A nanobody against the flagellar chaperone FliS

The starting design is a nanobody modelled against a mostly helical surface of FliS, a flagellar secretion chaperone from Pelotomaculum. All structures and binding effects described here come from computation, and none has been measured.

Target sequence: MNSDNPYNKYRKNAVITANQPQLAEMLYTGAVKFIRQAISHVKNDNKQEAHNAIIRAQEIFEYLAETLNEKADIAFNLAHLYDYSYRRLVDANIAKDAEILKEVLGLAESLRDTWHEARQIVAEESEHADNADKLV

Starting nanobody sequence: QVQLQESGGGLVQPGGSLRLSCAASGTVATRRIMGWYRQAPGKERELVASIYNDYLPIYAESVEGRFTISRDNVKNTLYLQMNSLKPEDTAMYYCRDFDRNSWGQGTQVTVSS

This is the structural model for those sequences.
């Protein structure tokens, strides 16, 4: 039913053309974890721990940007989103600002959920697909 | 040319521990991210742990708290310490170098009483 809407097709194409879709989802999950930790540390006035957690999230977005498959249809949009997320995390770390962290958390959660759903759609439709794609 | 060689698999009782090793040949000091996959019978190969450089490990929820990924850049070796093993951890475990898109041949882990 909803697998035919243009948004699902767009998300599915991003997963099919991604070099490493399982790694991308794991990295988004890690970013969510570290940003949640950072928010908790900011609220508890644990500045060193907040810094450490924010740096971990920044490193994840840096890696995602460095390894982006530029041939993917949405690569330009992902590059901008990764760069934005990185820069906002820098801002959050300078200000120890939980509201900026919550903004980036929402972006990371959206990326994780979008990738997870798109991988499920691709898995359901690839019963006889090229076996080489299953090793990505 | 880079080759990956896993070792350390075997048969272990539930609750036990194993340490997997993945020796990398060639010059790999600049590898940025490596990881461990596993494939249980009848299931798709799944990524269970990754490490960026030697200090940023990230885990699948199913193994977090029980598995520890690490690497030794001097020995060019990736490790997976597996504690509190469960029967559902039974699988062929594969080492992967994500930057070079290379795989090892796998090492079998069987958790059974």
């Amino acid at each position: 039913m909803n697998s035919d809407n243009p948004y699902n097709k767009y998300r599915k194409n991003a997963v099919i053309t991604a070099n490493q879709p399982q790694l991308a989802e794991m990295l988004y999950t890690g970013a969510v974890k570290f940003i949640r930790q950072a928010i908790s540390h900011v609220k508890n006035d644990n500045k060193q721990e907040a810094h450490n957690a924010i740096i971990r999230a920044q490193e994840i977005f840096e890696y995602l940007a460095e390894t982006l498959n530029e041939k993917a249809d949405i690569a330009f949009n992902l590059a901008h989103l990764y760069d934005y997320s990185y820069r906002r995390l820098v801002d959050a770390n300078i200000a120890k600002d939980a509201e900026i962290l919550k903004e980036v958390l929402g972006l990371a959660e959206s990326l994780r959920d979008t990738w997870h759903e798109a991988r499920q759609i691709v898995a359901e439709e690839s019963e006889h697909a090229d076996n080489a794609d299953k090793l990505v | 040319q880079v080759q990956l060689q896993e070792s350390g698999g075997g048969l272990v009782q539930p609750g036990g521990s194993l340490r997997l090793s993945c020796a990398a040949s060639g010059t790999v000091a600049t590898r940025r991210i490596m990881g461990w996959y596993r494939q249980a019978p009848g299931k798709e190969r799944e990524l269970v742990a990754s490490i960026y450089n030697d200090y940023l490990p990230i885990y699948a929820e199913s193994v977090e708290g029980r598995f520890t990924i690490s690497r030794d850049n001097v020995k060019n070796t990736l490790y997976l310490q597996m504690n509190s093993l469960k029967p559902e951890d039974t699988a062929m475990y594969y080492c992967r170098d994500f930057d070079r898109n290379s795989w090892g041949q796998g090492t079998q882990v069987t958790v059974s009483s």

Residues are numbered sequentially along each chain, without an antibody numbering scheme. The nanobody's CDR2 covers a largely hydrophobic patch: I58 lies against target M26, L27 and I60, L56 against target F34 and R56, Y52 against target Y63, and Y55 against target E59. In CDR1, I33 touches target L23 and Y63, and R32 forms a salt bridge with target E66.

From CDR3, F98 rests on target Q20 and L23, with a backbone hydrogen bond to Q20. Framework residues R45 and L47 make backbone hydrogen bonds to target Q22, L47 also touches target L23 and M26, and framework E64 pairs with target K33. Each variant is built on the best design so far and compared with it.

What does R32K + I33L + Y52R do to this nanobody? Predicted binding is sharply reduced, and the model cannot place the variant reliably. The substitutions shorten the CDR1 partner of target E66, reshape the side chain on target L23, and replace the CDR2 ring on target Y63 with a charge. Their effects cannot be separated here.

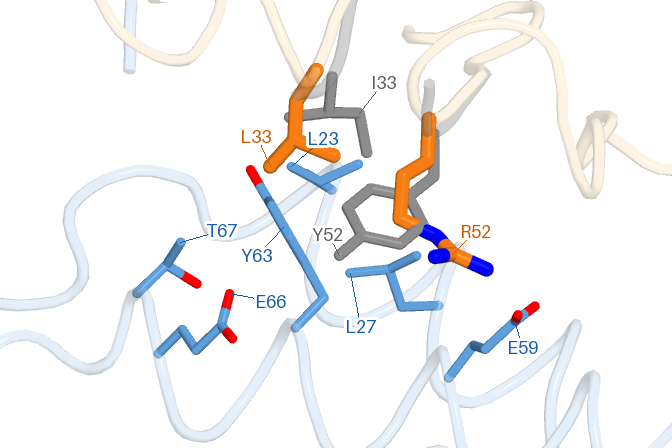
Y52R and I33L laid onto the earlier pose near target L23, Y63 and E66, with old side chains gray, new ones orange and target residues blue. The close-ups each come from a single predicted structure, whose polar contacts are dashed; some don't hold up in repeat predictions, and the text doesn't count them.

How does R32V fare? It comes out behind in the prediction, with no dependable pose. Valine is short and uncharged, so it cannot reproduce arginine's salt bridge to target E66, which may help hold the starting design in place.

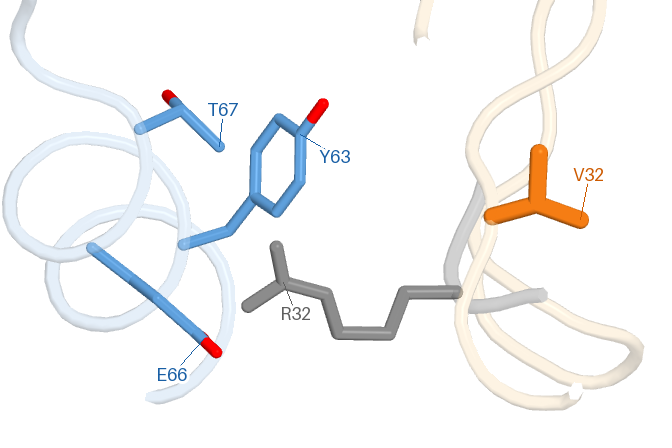
R32V with target Y63, E66 and T67.

What about Y55F in CDR2? The calculation strongly disfavors it, and the nanobody's position becomes uncertain. Tyrosine lay against target E59, and phenylalanine lacks only its hydroxyl. A wholly nonpolar ring may be a poor neighbor for a carboxylate, but the contacts do not explain so large an effect.

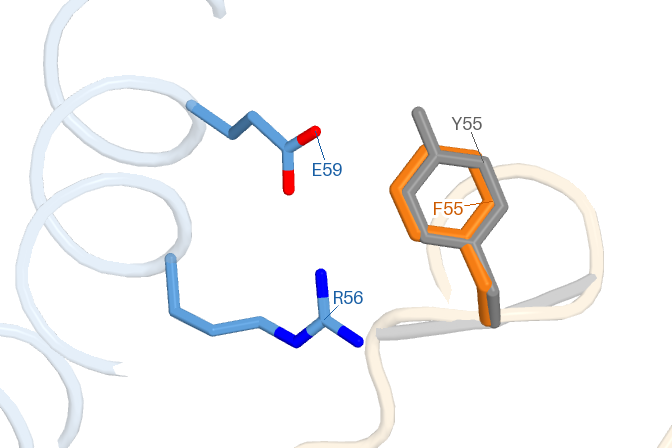
Y55F laid onto the earlier pose, with target R56 and E59.

What happens with I33L alone? Computed binding goes down steeply, and no clear binding mode emerges. Isoleucine sat against target L23 and Y63. Leucine is just as hydrophobic but branches farther from the backbone, which suggests that shape matters in this part of CDR1.

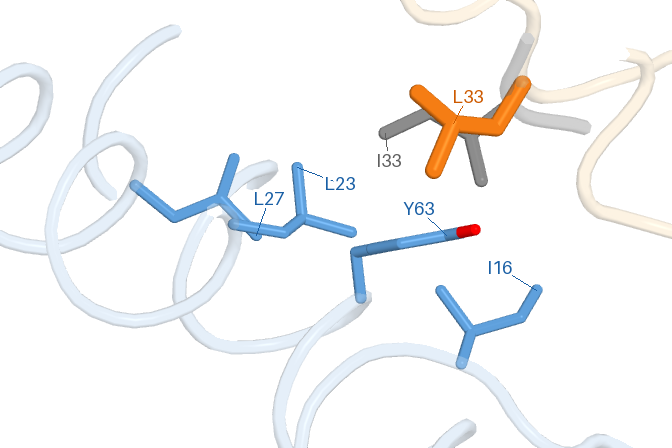
I33L with target I16, L23, L27 and Y63.

Where does R32Y + S50F + R96S lead? Predicted binding is reduced, and the pose is unresolved. The variant removes the charge that paired with target E66, adds a ring where CDR2's S50 grazed target L23 and M26, and shortens CDR3's R96 beside target Q20. Lost charge or crowding could be responsible.

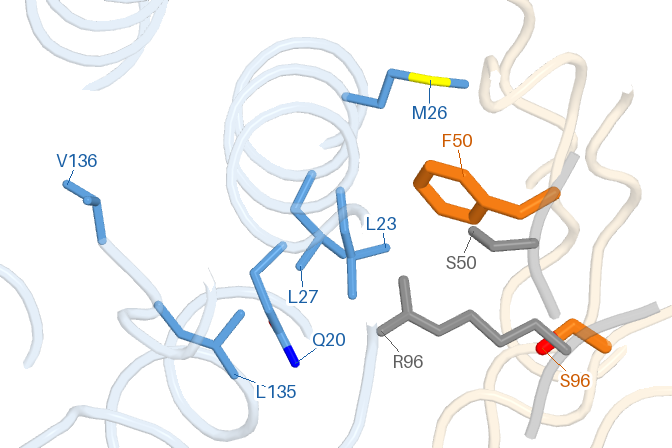
S50F and R96S with target Q20, L23, M26 and L27.

How does the calculation treat Y52G + I58V + D99M? This variant falls far behind, without a trustworthy placement. It strips the ring from target Y63, trims the side chain on target M26, L27 and I60, and changes a CDR3 residue that only brushed Y63. Reduced packing is a plausible cause, though no single substitution can be blamed.

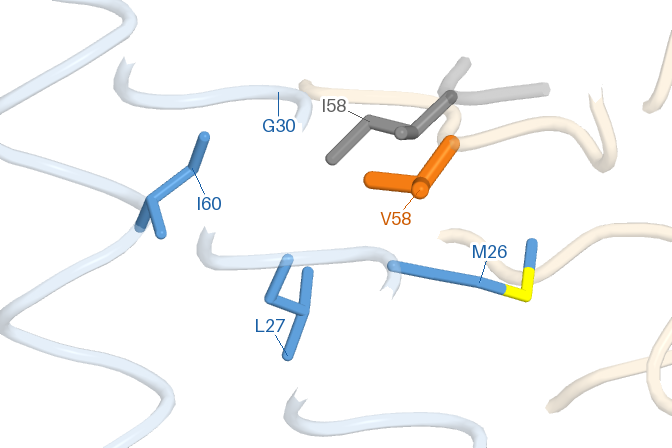
I58V with target M26, L27, G30 and I60.

What comes of R32K + I58V + R96K? It is predicted to impair binding severely, and the model settles on no convincing complex. Both lysines keep their positive charge, but offer less reach and fewer hydrogen-bonding options than the arginines did near target E66 and Q20. Valine also shortens a hydrophobic contact, so the cause remains open.

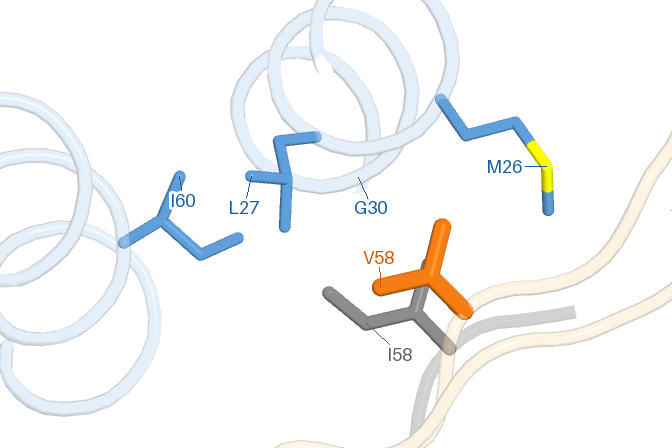
I58V with target M26, L27, G30 and I60.

And what of R32F? Computed binding goes down. The phenylalanine finds no stable contact with the target, and the neighboring nanobody residue R31 takes over the salt bridge to target E66. That replacement apparently does not make up for losing R32.

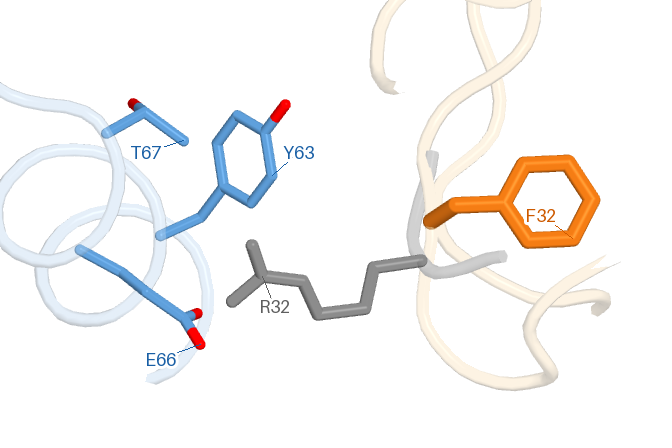
R32F with target Y63, E66 and T67.

What is the effect of S50G + Y52K + F98I? Predicted binding is greatly reduced, leaving the pose in doubt. The nanobody loses the rings that lay on target Y63 and on target Q20 and L23, along with a serine that contributed little contact. Removing that packing while adding a charge may be costly.

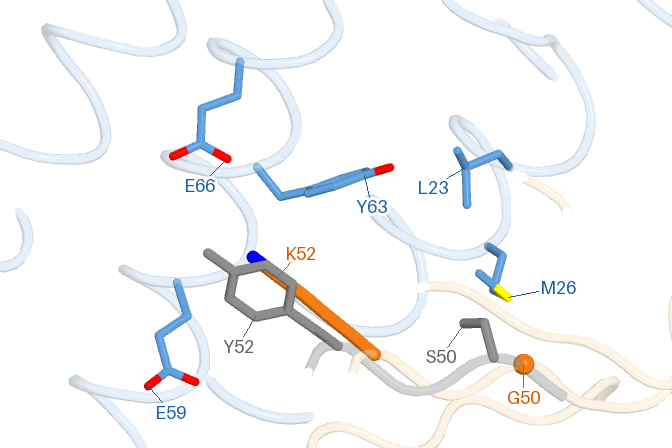
Y52K and S50G with target L23, M26, E59, Y63 and E66.

How does I58L compare? Predicted binding is improved. Leucine keeps the contacts with target M26 and L27 and exchanges target I60 for F34. Its branching seems to suit this hydrophobic stretch of helix, letting it reach the aromatic ring. I58L is carried forward into the best design so far.

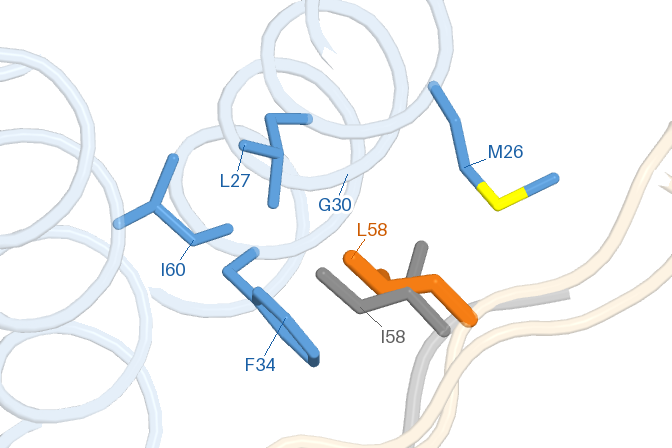
I58L with target M26, L27, G30, F34 and I60.

On that background, what does S50Y + L56F + F98H do? It is heavily disfavored by the calculation, which yields no reliable pose. Larger side chains arrive beside target L23 and M26 and against target F34 and R56, while a more polar ring replaces the one on target Q20 and L23. Crowding is one possible reading, weaker hydrophobic contact another.

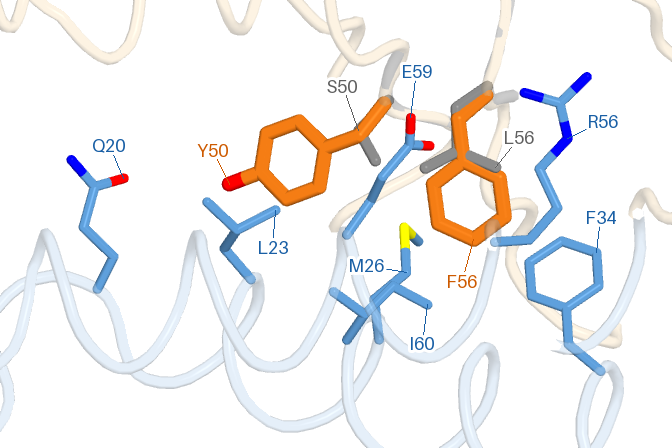
L56F and S50Y laid onto the earlier pose, with target L23, M26, F34 and R56.

What about Y55Q? Predicted binding is essentially unchanged. Position 55 gives up its packing on target E59 and makes a backbone hydrogen bond to target R56, while nanobody L56 gains contact with target I60. The tyrosine ring thus appears dispensable here, but the substitution is not kept.

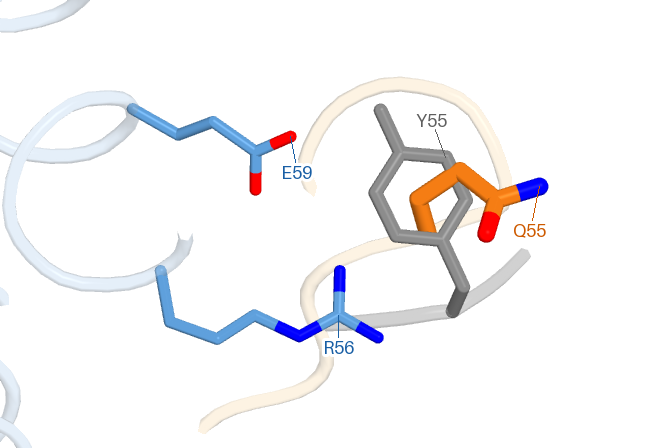
Y55Q with target R56 and E59.

What does I33A + Y52L + Y55G bring? Computed binding goes up by a large margin. Alanine keeps contact with target Y63 but lets go of L23. Leucine at 52 touches target L27 as well as Y63, and glycine at 55 makes no lasting contact.

Elsewhere, nanobody L56 reaches target I60 and R96 hydrogen-bonds to target Q20. The gain comes even though R32 loses its salt bridge to target E66 and nanobody D54 moves close to the like-charged target E59. Smaller side chains may let the loops settle more snugly on the hydrophobic patch, but the credit belongs to the set. All three join I58L in the best design so far.

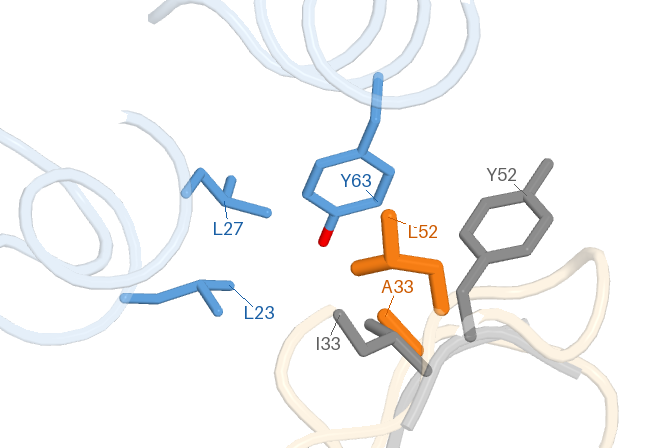
Y52L and I33A with target L23, L27 and Y63.

What follows from D54P in CDR2? The prediction stays about level. Proline removes the negative charge beside target E59, but also loses aspartate's packing against it. These effects may cancel, or both may be minor. D54 stays.

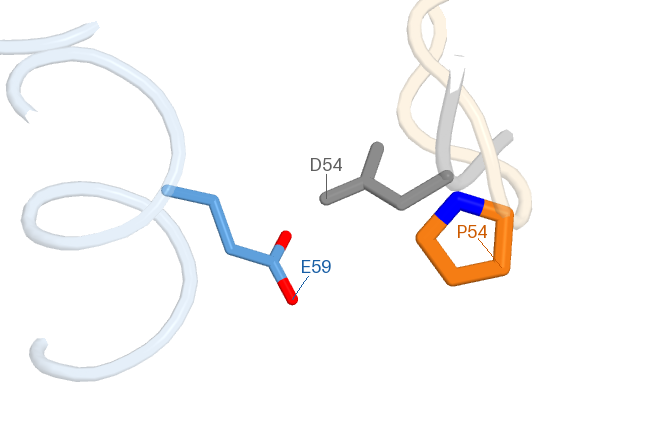
D54P with target E59.

How does L52D turn out? Predicted binding drops sharply, and the model no longer positions the nanobody with any certainty. Leucine covered target L27 and Y63. Aspartate probably pays a heavy price for shedding water against that surface, and the acidic target E59 nearby would add repulsion.

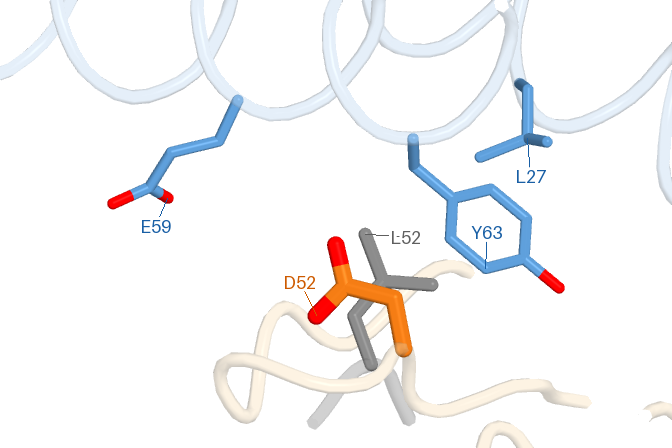
L52D with target L27, E59 and Y63.

What does A33P do in CDR1? It comes out about even in the prediction. Proline rests against target Y63 just as alanine does, so either compact side chain seems to fit. Alanine is retained.

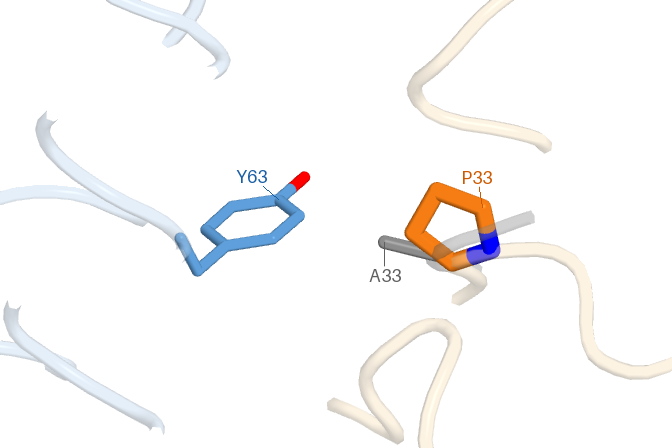
A33P with target Y63.

What happens with L52K? It is predicted to impair binding greatly. Lysine still touches target Y63 and even forms a salt bridge with target E66, but contact with target L27 disappears, and nanobody L58 loses target F34. An exposed ion pair appears to be poor compensation for that hydrophobic packing.

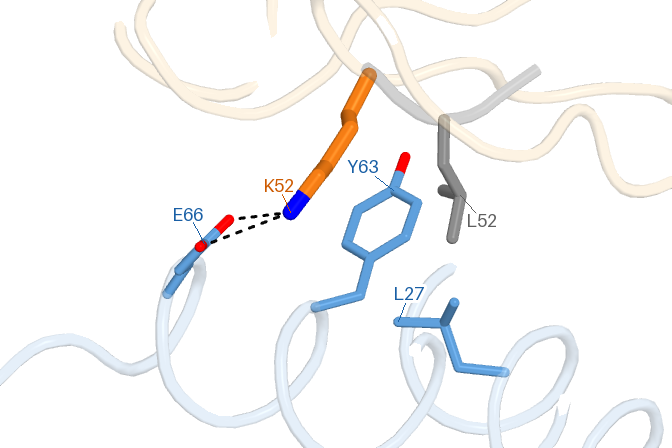
L52K with target L27, Y63 and E66.

How does L58V fare? Computed binding holds roughly steady. Valine keeps target M26 and L27 but no longer reaches F34, so that contact seems optional in this background. Valine may therefore not have been the main problem in the earlier combinations containing I58V, although those lacked the later substitutions. Leucine stays.

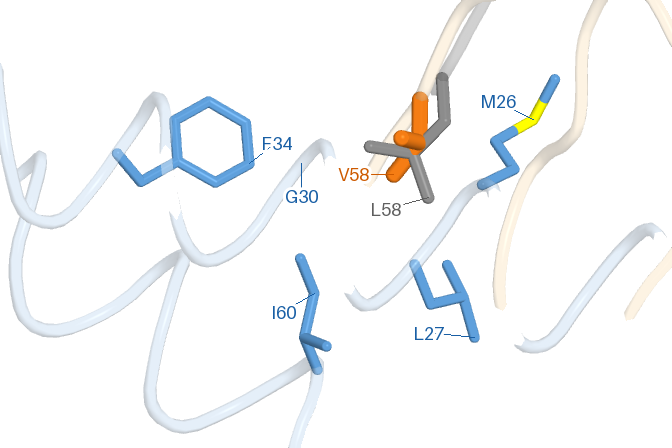
L58V with target M26, L27, G30, F34 and I60.

The best design overall carries I33A + Y52L + Y55G + I58L. It comes out far ahead of the start in the prediction, and its interface is modelled with confidence.

Final nanobody sequence: QVQLQESGGGLVQPGGSLRLSCAASGTVATRRAMGWYRQAPGKERELVASILNDGLPLYAESVEGRFTISRDNVKNTLYLQMNSLKPEDTAMYYCRDFDRNSWGQGTQVTVSS

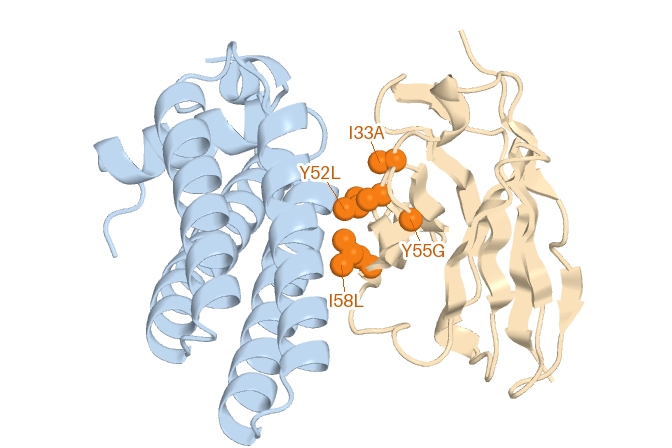
The whole final complex, with the target pale blue, the nanobody pale orange and the side chains that differ from the start as orange spheres.

The predictions favor a binder that covers the hydrophobic surface formed by target L23, M26, L27, F34, I60 and Y63 with medium-sized aliphatic side chains. Leucine at nanobody position 52, spanning target L27 and Y63, has the clearest support, since either sign of charge there is strongly disfavored. Position 58 suits leucine, with valine tolerated in the final background, and L56 lies across target F34, R56 and I60. Position 33 accepts compact alanine or proline, while position 55 can do without its ring, taking glutamine or glycine.

Around this core, the modelled complex keeps nanobody R45 and L47 on target Q22, F98 and R96 on target Q20, and E64 paired with target K33, though none was tested alone. The salt bridge to target E66 seems useful at the start but is absent from the final design. The calculations argue against trading hydrophobic packing for a charge pair, against leucine at 33 or phenylalanine at 55 in the starting design, and, less certainly, against bulky rings at 50 and 56, which were tried only in combinations.